Engineer: This site on an RNase H type-1 domain-containing protein from Linum poses a mixed problem: covering aromatic and aliphatic side chains while accommodating the charges around them. Our minibinder has 70 residues.

The target sequence: MISWQRPPTDWFCLNTDGSVAGAQGSTAGGVIRDEAGRFVRAFSANLGAGSITYAELAGIAFGLRLAWDEGCRKVKVQTDSATAAQLIHDATPGHIHFVQVATIRELLAREWEVQIDHVFREGNVVADYLASVGYSLPVGVHVFENPSPLLSRWLYFDLLGVQTPRSVII

The starting binder: QSEEELEQEAKLAQAKASVSAFKDIIKKYIDLENEDEDGYYPTKAGGKIKRKKLDAFVKAFVDDLKEMLQ

Folding the sequences together gives this model.
């Protein structure tokens, strides 16, 4: 399956993405959906200056904090950054991103079930959109309690791969 | 500047950002230059999407953008 896949029954899915665009700086975006793919919450963040790895980790940290605050207690995190996923598991105190990783590990240690999966980009399009919009927002995190009409279209676009069997490799 | 004028300027700026993101994402994930004989575009991951479904998505996105700017 090369499209977004919904989480197991009773789980929430958190998709996150980070982005860097030269002089425009760095951003993150994320969306939380329930097992039926229904919108729960989303965010876009303008992070100012930062590397792609910084942005990817920031997206995961903000997304986890948001999911916790929403009462989600079984969360599948989907990132298209293998580097960020590996750092969360493996980074040691000497790594330049260790402070971000330590923050994420502290969130993961709370009383919930969290799985972090690496996914292909085509399963992460909504998070890509939310990160891209972050460049046009003031510096900071911007939480969306309801999907705008435009965000709703991207949520539907994400489902096109699930509803079109030929989007699987051929 | 009135409150209404400032609000409309913010809506326009948000719409421009959304159009830019829309174009970039479509081009990033879908190969629009290689429609096959059955009316599918290949995706960059090796899958495909039917042209009519993509056109409907594009139309719905544009219609919502127009509604936002009213």
């Amino acid at each position: 399956m090369i499209s977004w896949q919904r989480p197991p029954t009773d789980w929430f899915c958190l998709n996150t993405d980070g982005s860097v665009a030269g002089a425009q700086g760095s951003t993150a975006g994320g969306v939380i959906r329930d097992e039926a793919g229904r919108f729960v919450r989303a965010f876009s963040a303008n992070l100012g200056a930062g590397s792609i790895t910084y942005a990817e980790l920031a997206g995961i940290a903000f997304g986890l904090r948001l999911a916790w605050d929403e009462g989600c207690r079984k969360v599948k995190v989907q990132t298209d950054s293998a580097t960020a996923a590996q750092l969360i598991h493996d980074a040691t105190p000497g790594h330049i991103h260790f402070v971000q990783v330590a923050t994420i590990r502290e969130l993961l240690a709370r009383e919930w079930e969290v799985q972090i999966d690496h996914v292909f980009r085509e399963g992460n399009v909504v998070a890509d959109y939310l990160a891209s919009v972050g460049y046009s927002l003031p510096v900071g995190v911007h939480v969306f309690e309801n999907p705008s009409p435009l965000l709703s279209r991207w949520l539907y676009f994400d489902l096109l791969g699930v509803q079109t069997p030929r989007s699987v490799i051929i | 500047q009135s409150e209404e004028e400032l609000e409309q300027e913010a809506k326009l700026a948000q719409a421009k950002a959304s159009v830019s993101a829309f174009k970039d994402i479509i081009k990033k994930y879908i190969d629009l230059e290689n429609e096959d004989e059955d009316g599918y575009y290949p995706t960059k991951a090796g899958g495909k999407i039917k042209r009519k479904k993509l056109d409907a998505f594009v139309k719905a996105f544009v219609d919502d953008l127009k509604e936002m700017l009213q």

Analyst: All structures and binding outcomes here are computed, not measured. Each variant is compared with the parent sequence, the best design so far. Mutated residues belong to the binder, and the partners they touch belong to the target.

Engineer: Take A45K with D64L. Loop residue A45 rests on E122, while D64, in helix 2, touches P149 and forms a salt bridge with R153.

Analyst: The pair is predicted to destabilize the complex severely, leaving no reliable binding pose. Leucine cannot keep the salt bridge, and lysine may crowd the loop.

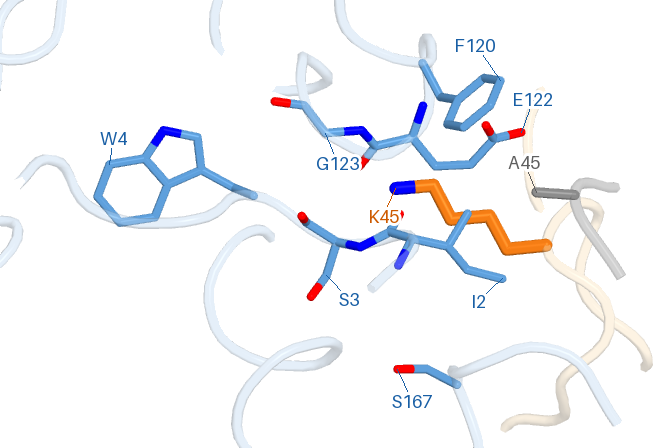
A45K overlaid on the parent's pose near target F120 and E122, with the old side chain gray, the new orange and target residues blue. Throughout, dashed lines are the polar contacts of just the one model drawn; only those that persist from model to model count as bonds in the text.

Engineer: What about F22L, K28R, A45S and K53L? In helix 1, F22 lies against W154 and K28 pairs with D128. A45 meets E122, and K53 meets L160.

Analyst: A large predicted loss. The pose becomes uncertain, so the cause cannot be traced to one mutation.

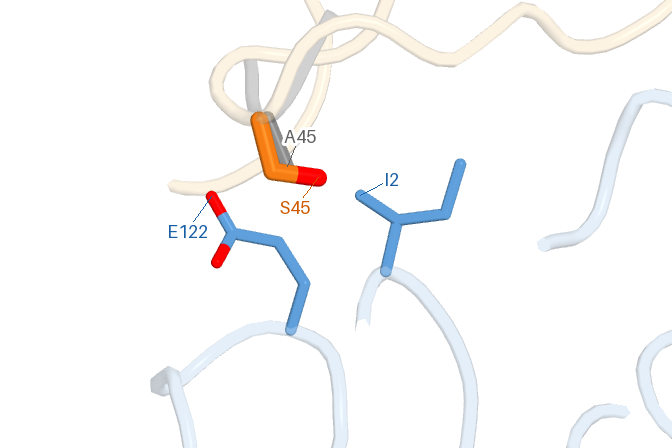
A45S beside target I2 and E122.

Engineer: And I25V with E37A? I25 sits among D128, Y129 and W154; E37 has no lasting partner.

Analyst: Predicted binding is sharply reduced. Valine is one carbon smaller and may underfill that space, although E37A could contribute.

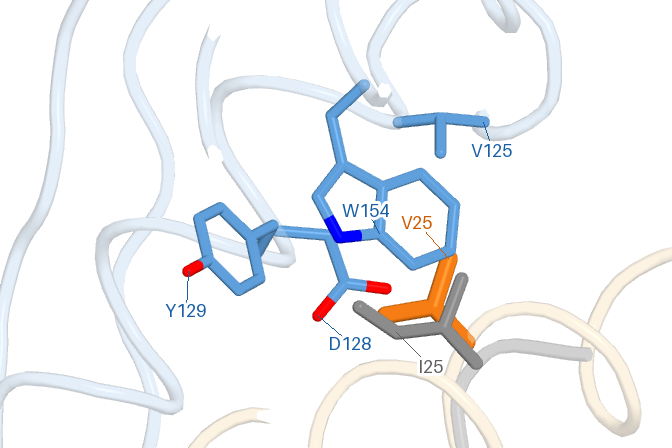
I25V overlaid on the parent's pose near target D128, Y129 and W154.

Engineer: Suppose I25L comes with Y40Q, G46A and D64M. Besides I25's packing and D64's salt bridge, G46 grazes I169, and Y40 makes no consistent contact.

Analyst: That is predicted to be very harmful. Leucine preserves size but changes branching, and methionine removes a charge; either might matter.

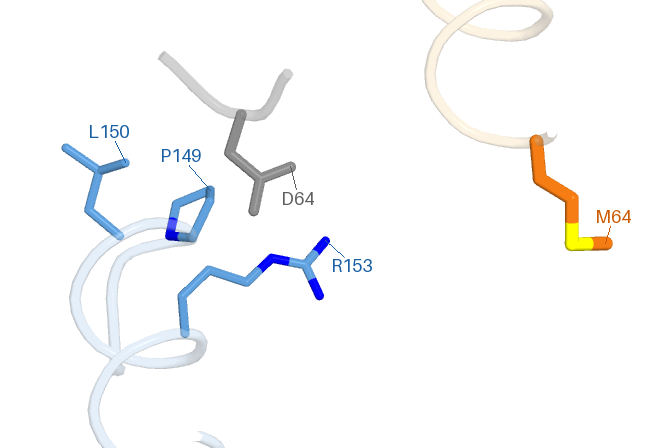
D64M overlaid on the parent's pose near target P149 and R153.

Engineer: How do Y29F and A60G fare? Y29 lies against R121, E122 and V125 and hydrogen-bonds to D128. A60 touches R153.

Analyst: They are predicted to impair binding greatly. Phenylalanine lacks the hydroxyl that D128 can accept a hydrogen bond from, and glycine may loosen helix 2.

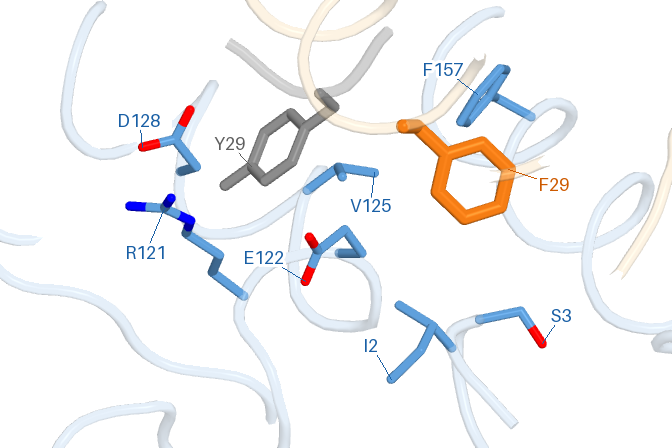
Y29F near target R121, E122, V125 and D128.

Engineer: Consider L54F and F57Y. L54 brushes F157, and F57 nestles against R153, W154 and F157.

Analyst: The predicted loss is large. Both add bulk, and burying a hydroxyl in this aromatic patch could be costly.

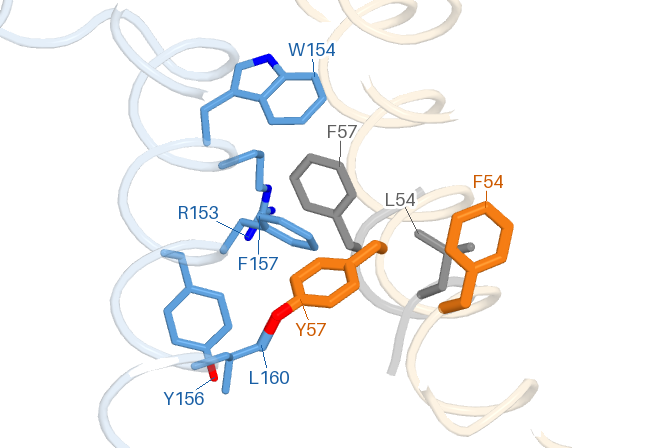
F57Y and L54F near target R153, W154 and F157.

Engineer: What of I25V, I26V, Y29R and I49W? I25 and I26 contact W154, Y29 bonds to D128, and I49, on strand 2, leans on F157.

Analyst: Predicted binding is greatly reduced, without a dependable pose. Two smaller side chains and a much larger one may upset the packing, so this says little about arginine itself.

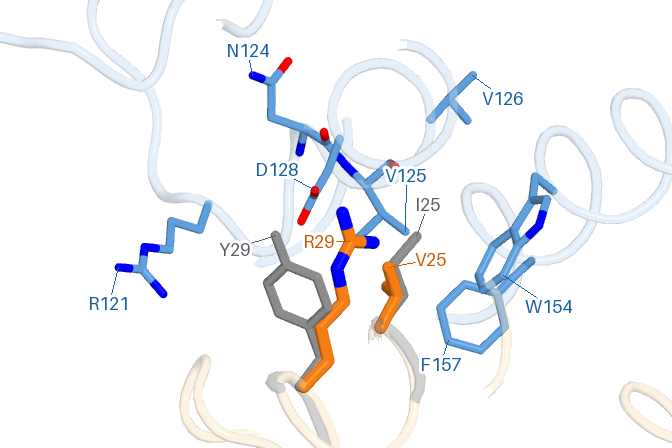
Y29R and I25V overlaid on the parent's pose near target R121, D128 and W154.

Engineer: And S18L with G47H? S18 only skims Y129 and L150, while G47 skims I2, R166, S167 and I169.

Analyst: Together they are predicted to destabilize the complex badly. Such light contacts don't explain it, though these positions may have little spare room.

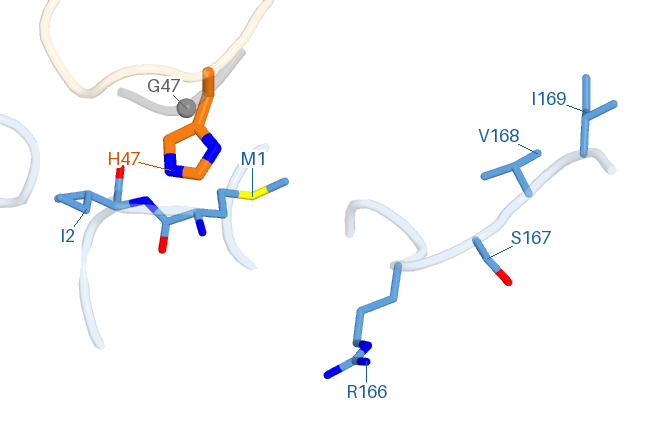
G47H near target I2, R166, S167 and I169.

Engineer: Take F22Y, K48Q, A60L and L65F. The original residues contact W154, S167 (faintly), R153 and L150, respectively.

Analyst: The set is predicted to be strongly harmful. Three side chains grow, possibly pushing the helices off the target.

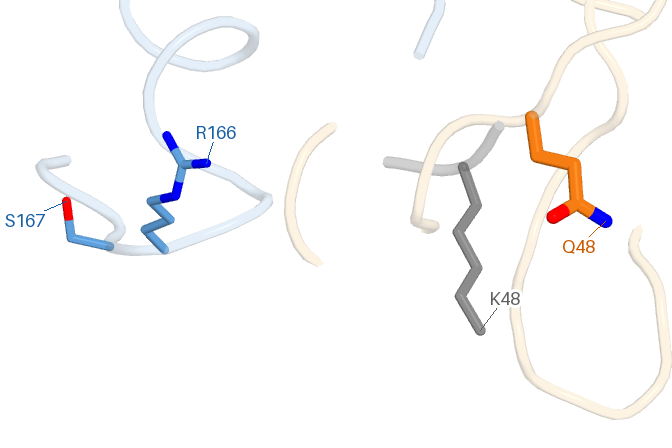
K48Q beside target R166 and S167.

Engineer: What happens with K53E and D64E, where K53 touches L160 and D64 pairs with R153?

Analyst: A large predicted loss follows. Glutamate keeps D64's charge but may misplace it by reaching farther; the charge reversal at 53 is another candidate.

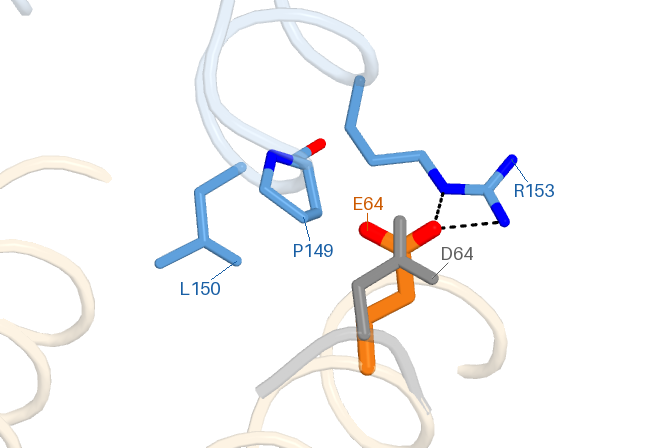
D64E near target P149, L150 and R153.

Engineer: How about F22L and L65F, exchanging the residue types that lie on W154 and L150?

Analyst: The exchange is predicted to impair binding severely. The binder's composition is identical, which suggests that where each shape sits matters.

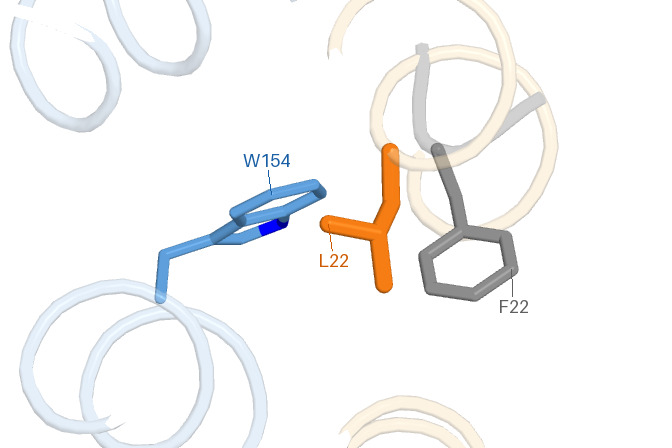
F22L overlaid on the parent's pose beside target W154.

Engineer: Consider F22Y, I25V, Y29H and K53L. F22 and I25 share W154, Y29 bonds to D128, and K53 rests on L160.

Analyst: Predicted binding is far lower. Histidine may fall short of D128, but the other mutations have each appeared in earlier losses.

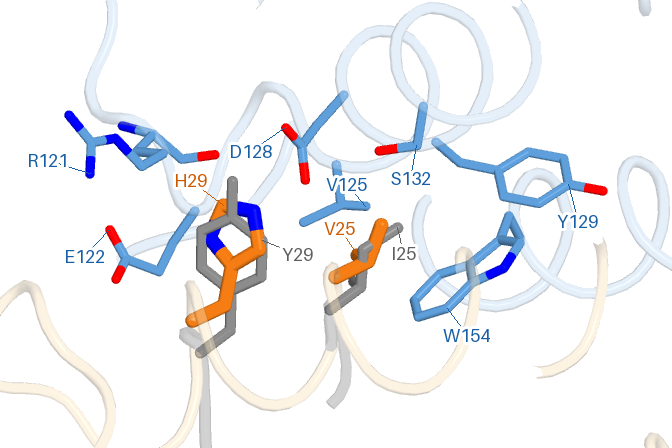
Y29H and I25V near target V125, D128, Y129 and W154.

Engineer: And I49V, A60D, F61Y and L65V? I49 meets F157, A60 meets R153, F61 spans L150, R153 and W154, and L65 meets L150.

Analyst: This is predicted to be very harmful. Smaller aliphatic groups and added polarity probably weaken the hydrophobic patch, whatever aspartate might offer R153.

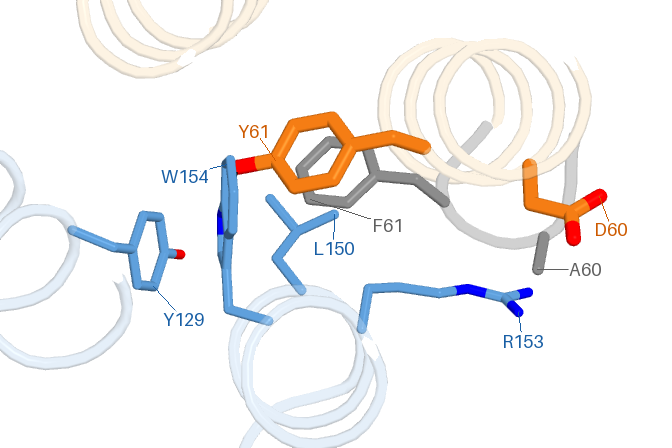
F61Y and A60D near target L150, R153 and W154.

Engineer: What about F22N, K28R, Y29F and F57R? Both phenylalanines cover W154, while K28 and Y29 engage D128.

Analyst: The predicted loss is severe. Polar replacements likely cover W154 poorly, and arginine at 57 could repel R153.

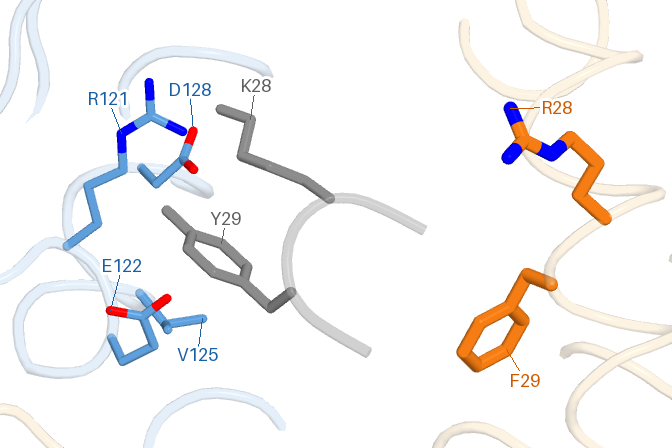
Y29F and K28R overlaid on the parent's pose near target R121 and D128.

Engineer: Take Q14F, F22M, D24S and Y29R. Q14 and D24 lack lasting partners, F22 lies on W154, and Y29 bonds to D128.

Analyst: These are predicted to improve binding greatly, and the variant becomes the parent sequence. F14 reaches V133, M22 keeps the W154 contact, and S24 stays unengaged. R29 forms a salt bridge with D128 and a hydrogen bond to R121's backbone. Binder S18 also settles on Y129, and A45 on I2. Wider hydrophobic coverage and charge pairing plausibly help, but no mutation earns the credit alone: Y29R also appeared in a loss.

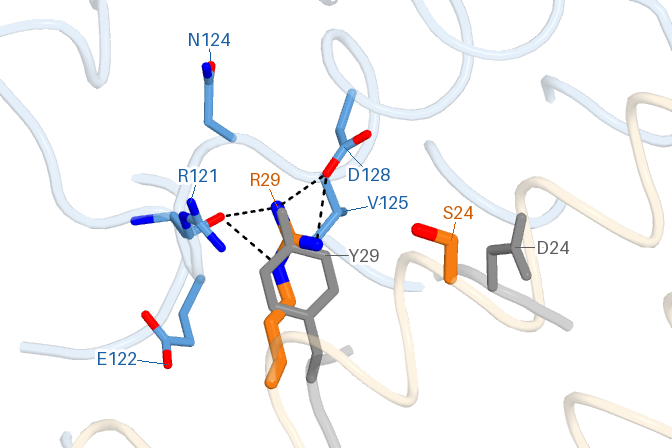
Y29R and D24S near target R121, E122, V125 and D128.

Engineer: On that parent, how do K48H and K53A fare? K48 grazes S167 and I169, and K53 now only brushes L160.

Analyst: They are predicted to be helpful, and both carry forward. H48 lies against R166, A53 has no steady partner, and binder D36 and D38 gain salt bridges to R166. Removing positive charge may let that arginine approach. The contact between 53 and L160 appears dispensable here.

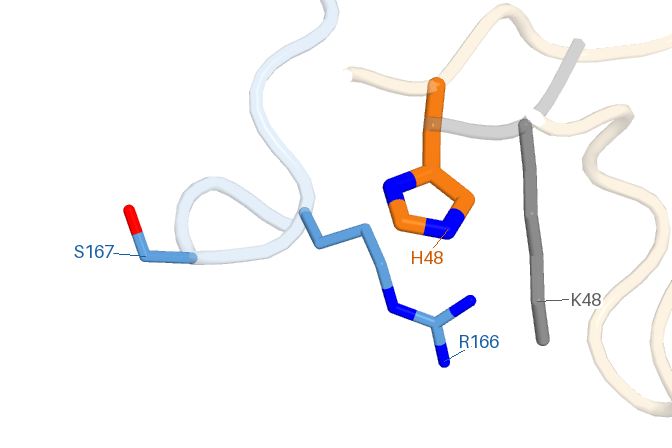
K48H beside target R166 and S167.

Engineer: What of F14W and A21G? In this parent, F14 covers V133 and L137, and A21 sits on Y129.

Analyst: Predicted binding is sharply reduced, with no trustworthy pose. Tryptophan may be too bulky, or glycine may weaken the helix while giving up a methyl contact.

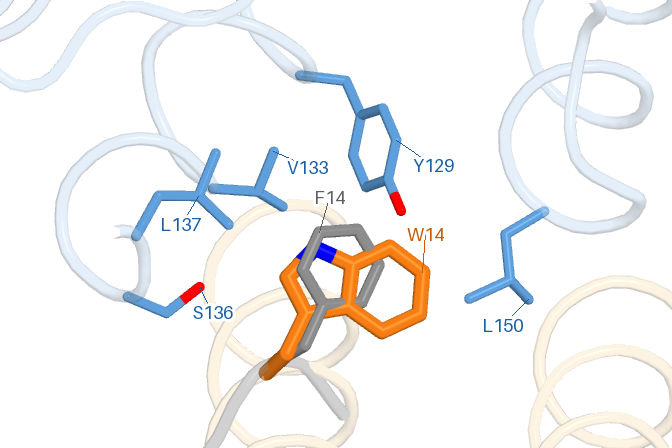
F14W overlaid on the parent's pose near target V133 and L137.

Engineer: And A13N with F14M? A13 just reaches S136, next to F14 on V133 and L137.

Analyst: Predicted binding is essentially unchanged, so the parent sequence stays. N13 and M14 keep those partners, though binder F61 loses a contact with Y129. Position 14 seems to accept a hydrophobic side chain without a ring.

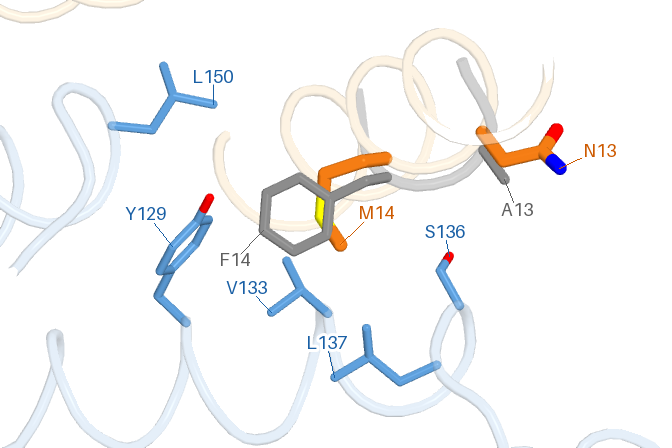
F14M and A13N near target V133, S136 and L137.

Engineer: Consider K28L and D64E. K28 pairs with D128 but sits near the like-charged R121; D64 touches P149 and pairs with R153.

Analyst: The combination is predicted to destabilize the complex greatly. Leucine would relieve the repulsion but forfeit a salt bridge, and glutamate may disturb another.

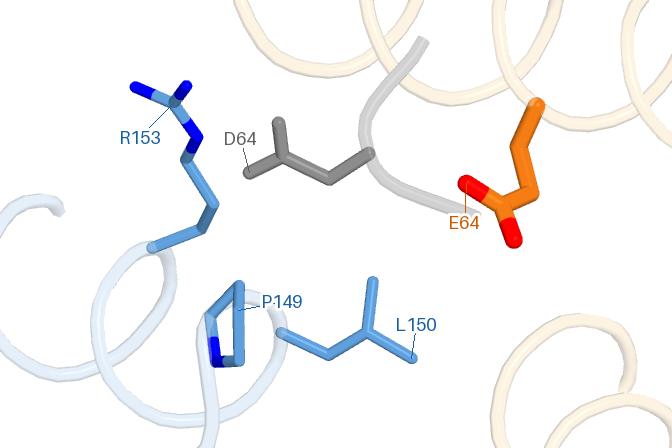
D64E overlaid on the parent's pose near target P149 and R153.

Engineer: Which design ranks best overall?

Analyst: The one carrying Q14F, F22M, D24S, Y29R, K48H and K53A. Its modelled interface is confident, and its predicted binding is far better than the start's.

Its sequence: QSEEELEQEAKLAFAKASVSAMKSIIKKRIDLENEDEDGYYPTKAGGHIKRKALDAFVKAFVDDLKEMLQ

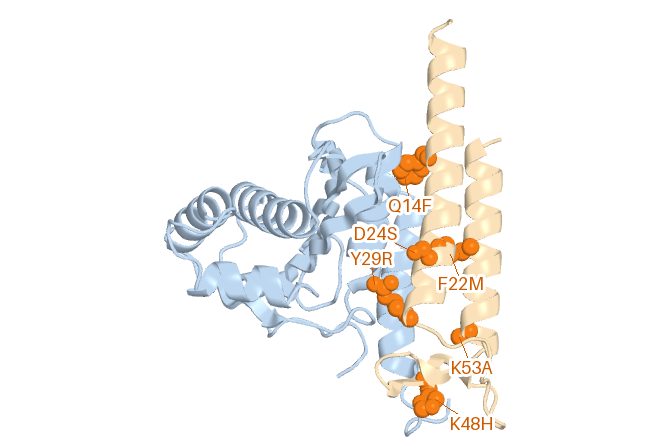
The final complex, with the target pale blue, the binder pale orange and side chains that differ from the start as orange spheres.

Engineer: So what does this target want from a binder?

Analyst: The predictions favor a close-fitting hydrophobic center. Binder M22, I25, F57 and F61 surround target W154, with I49 on F157, M68 on L150, and small A21 and hydrogen-bonding S18 against Y129. Phenylalanine or methionine at 14 extends coverage to V133 and L137.

Around that center, they favor complementary charges: binder K28 and R29 for target D128, D64 for R153, and D36 and D38 for R166, with H48 alongside.

They argue against reshaping I25, adding polarity at 57 or 61, enlarging A45 or G47, putting glycine in the helices, or replacing D64, even with glutamate. These cautions are tentative, because every variant combined several mutations.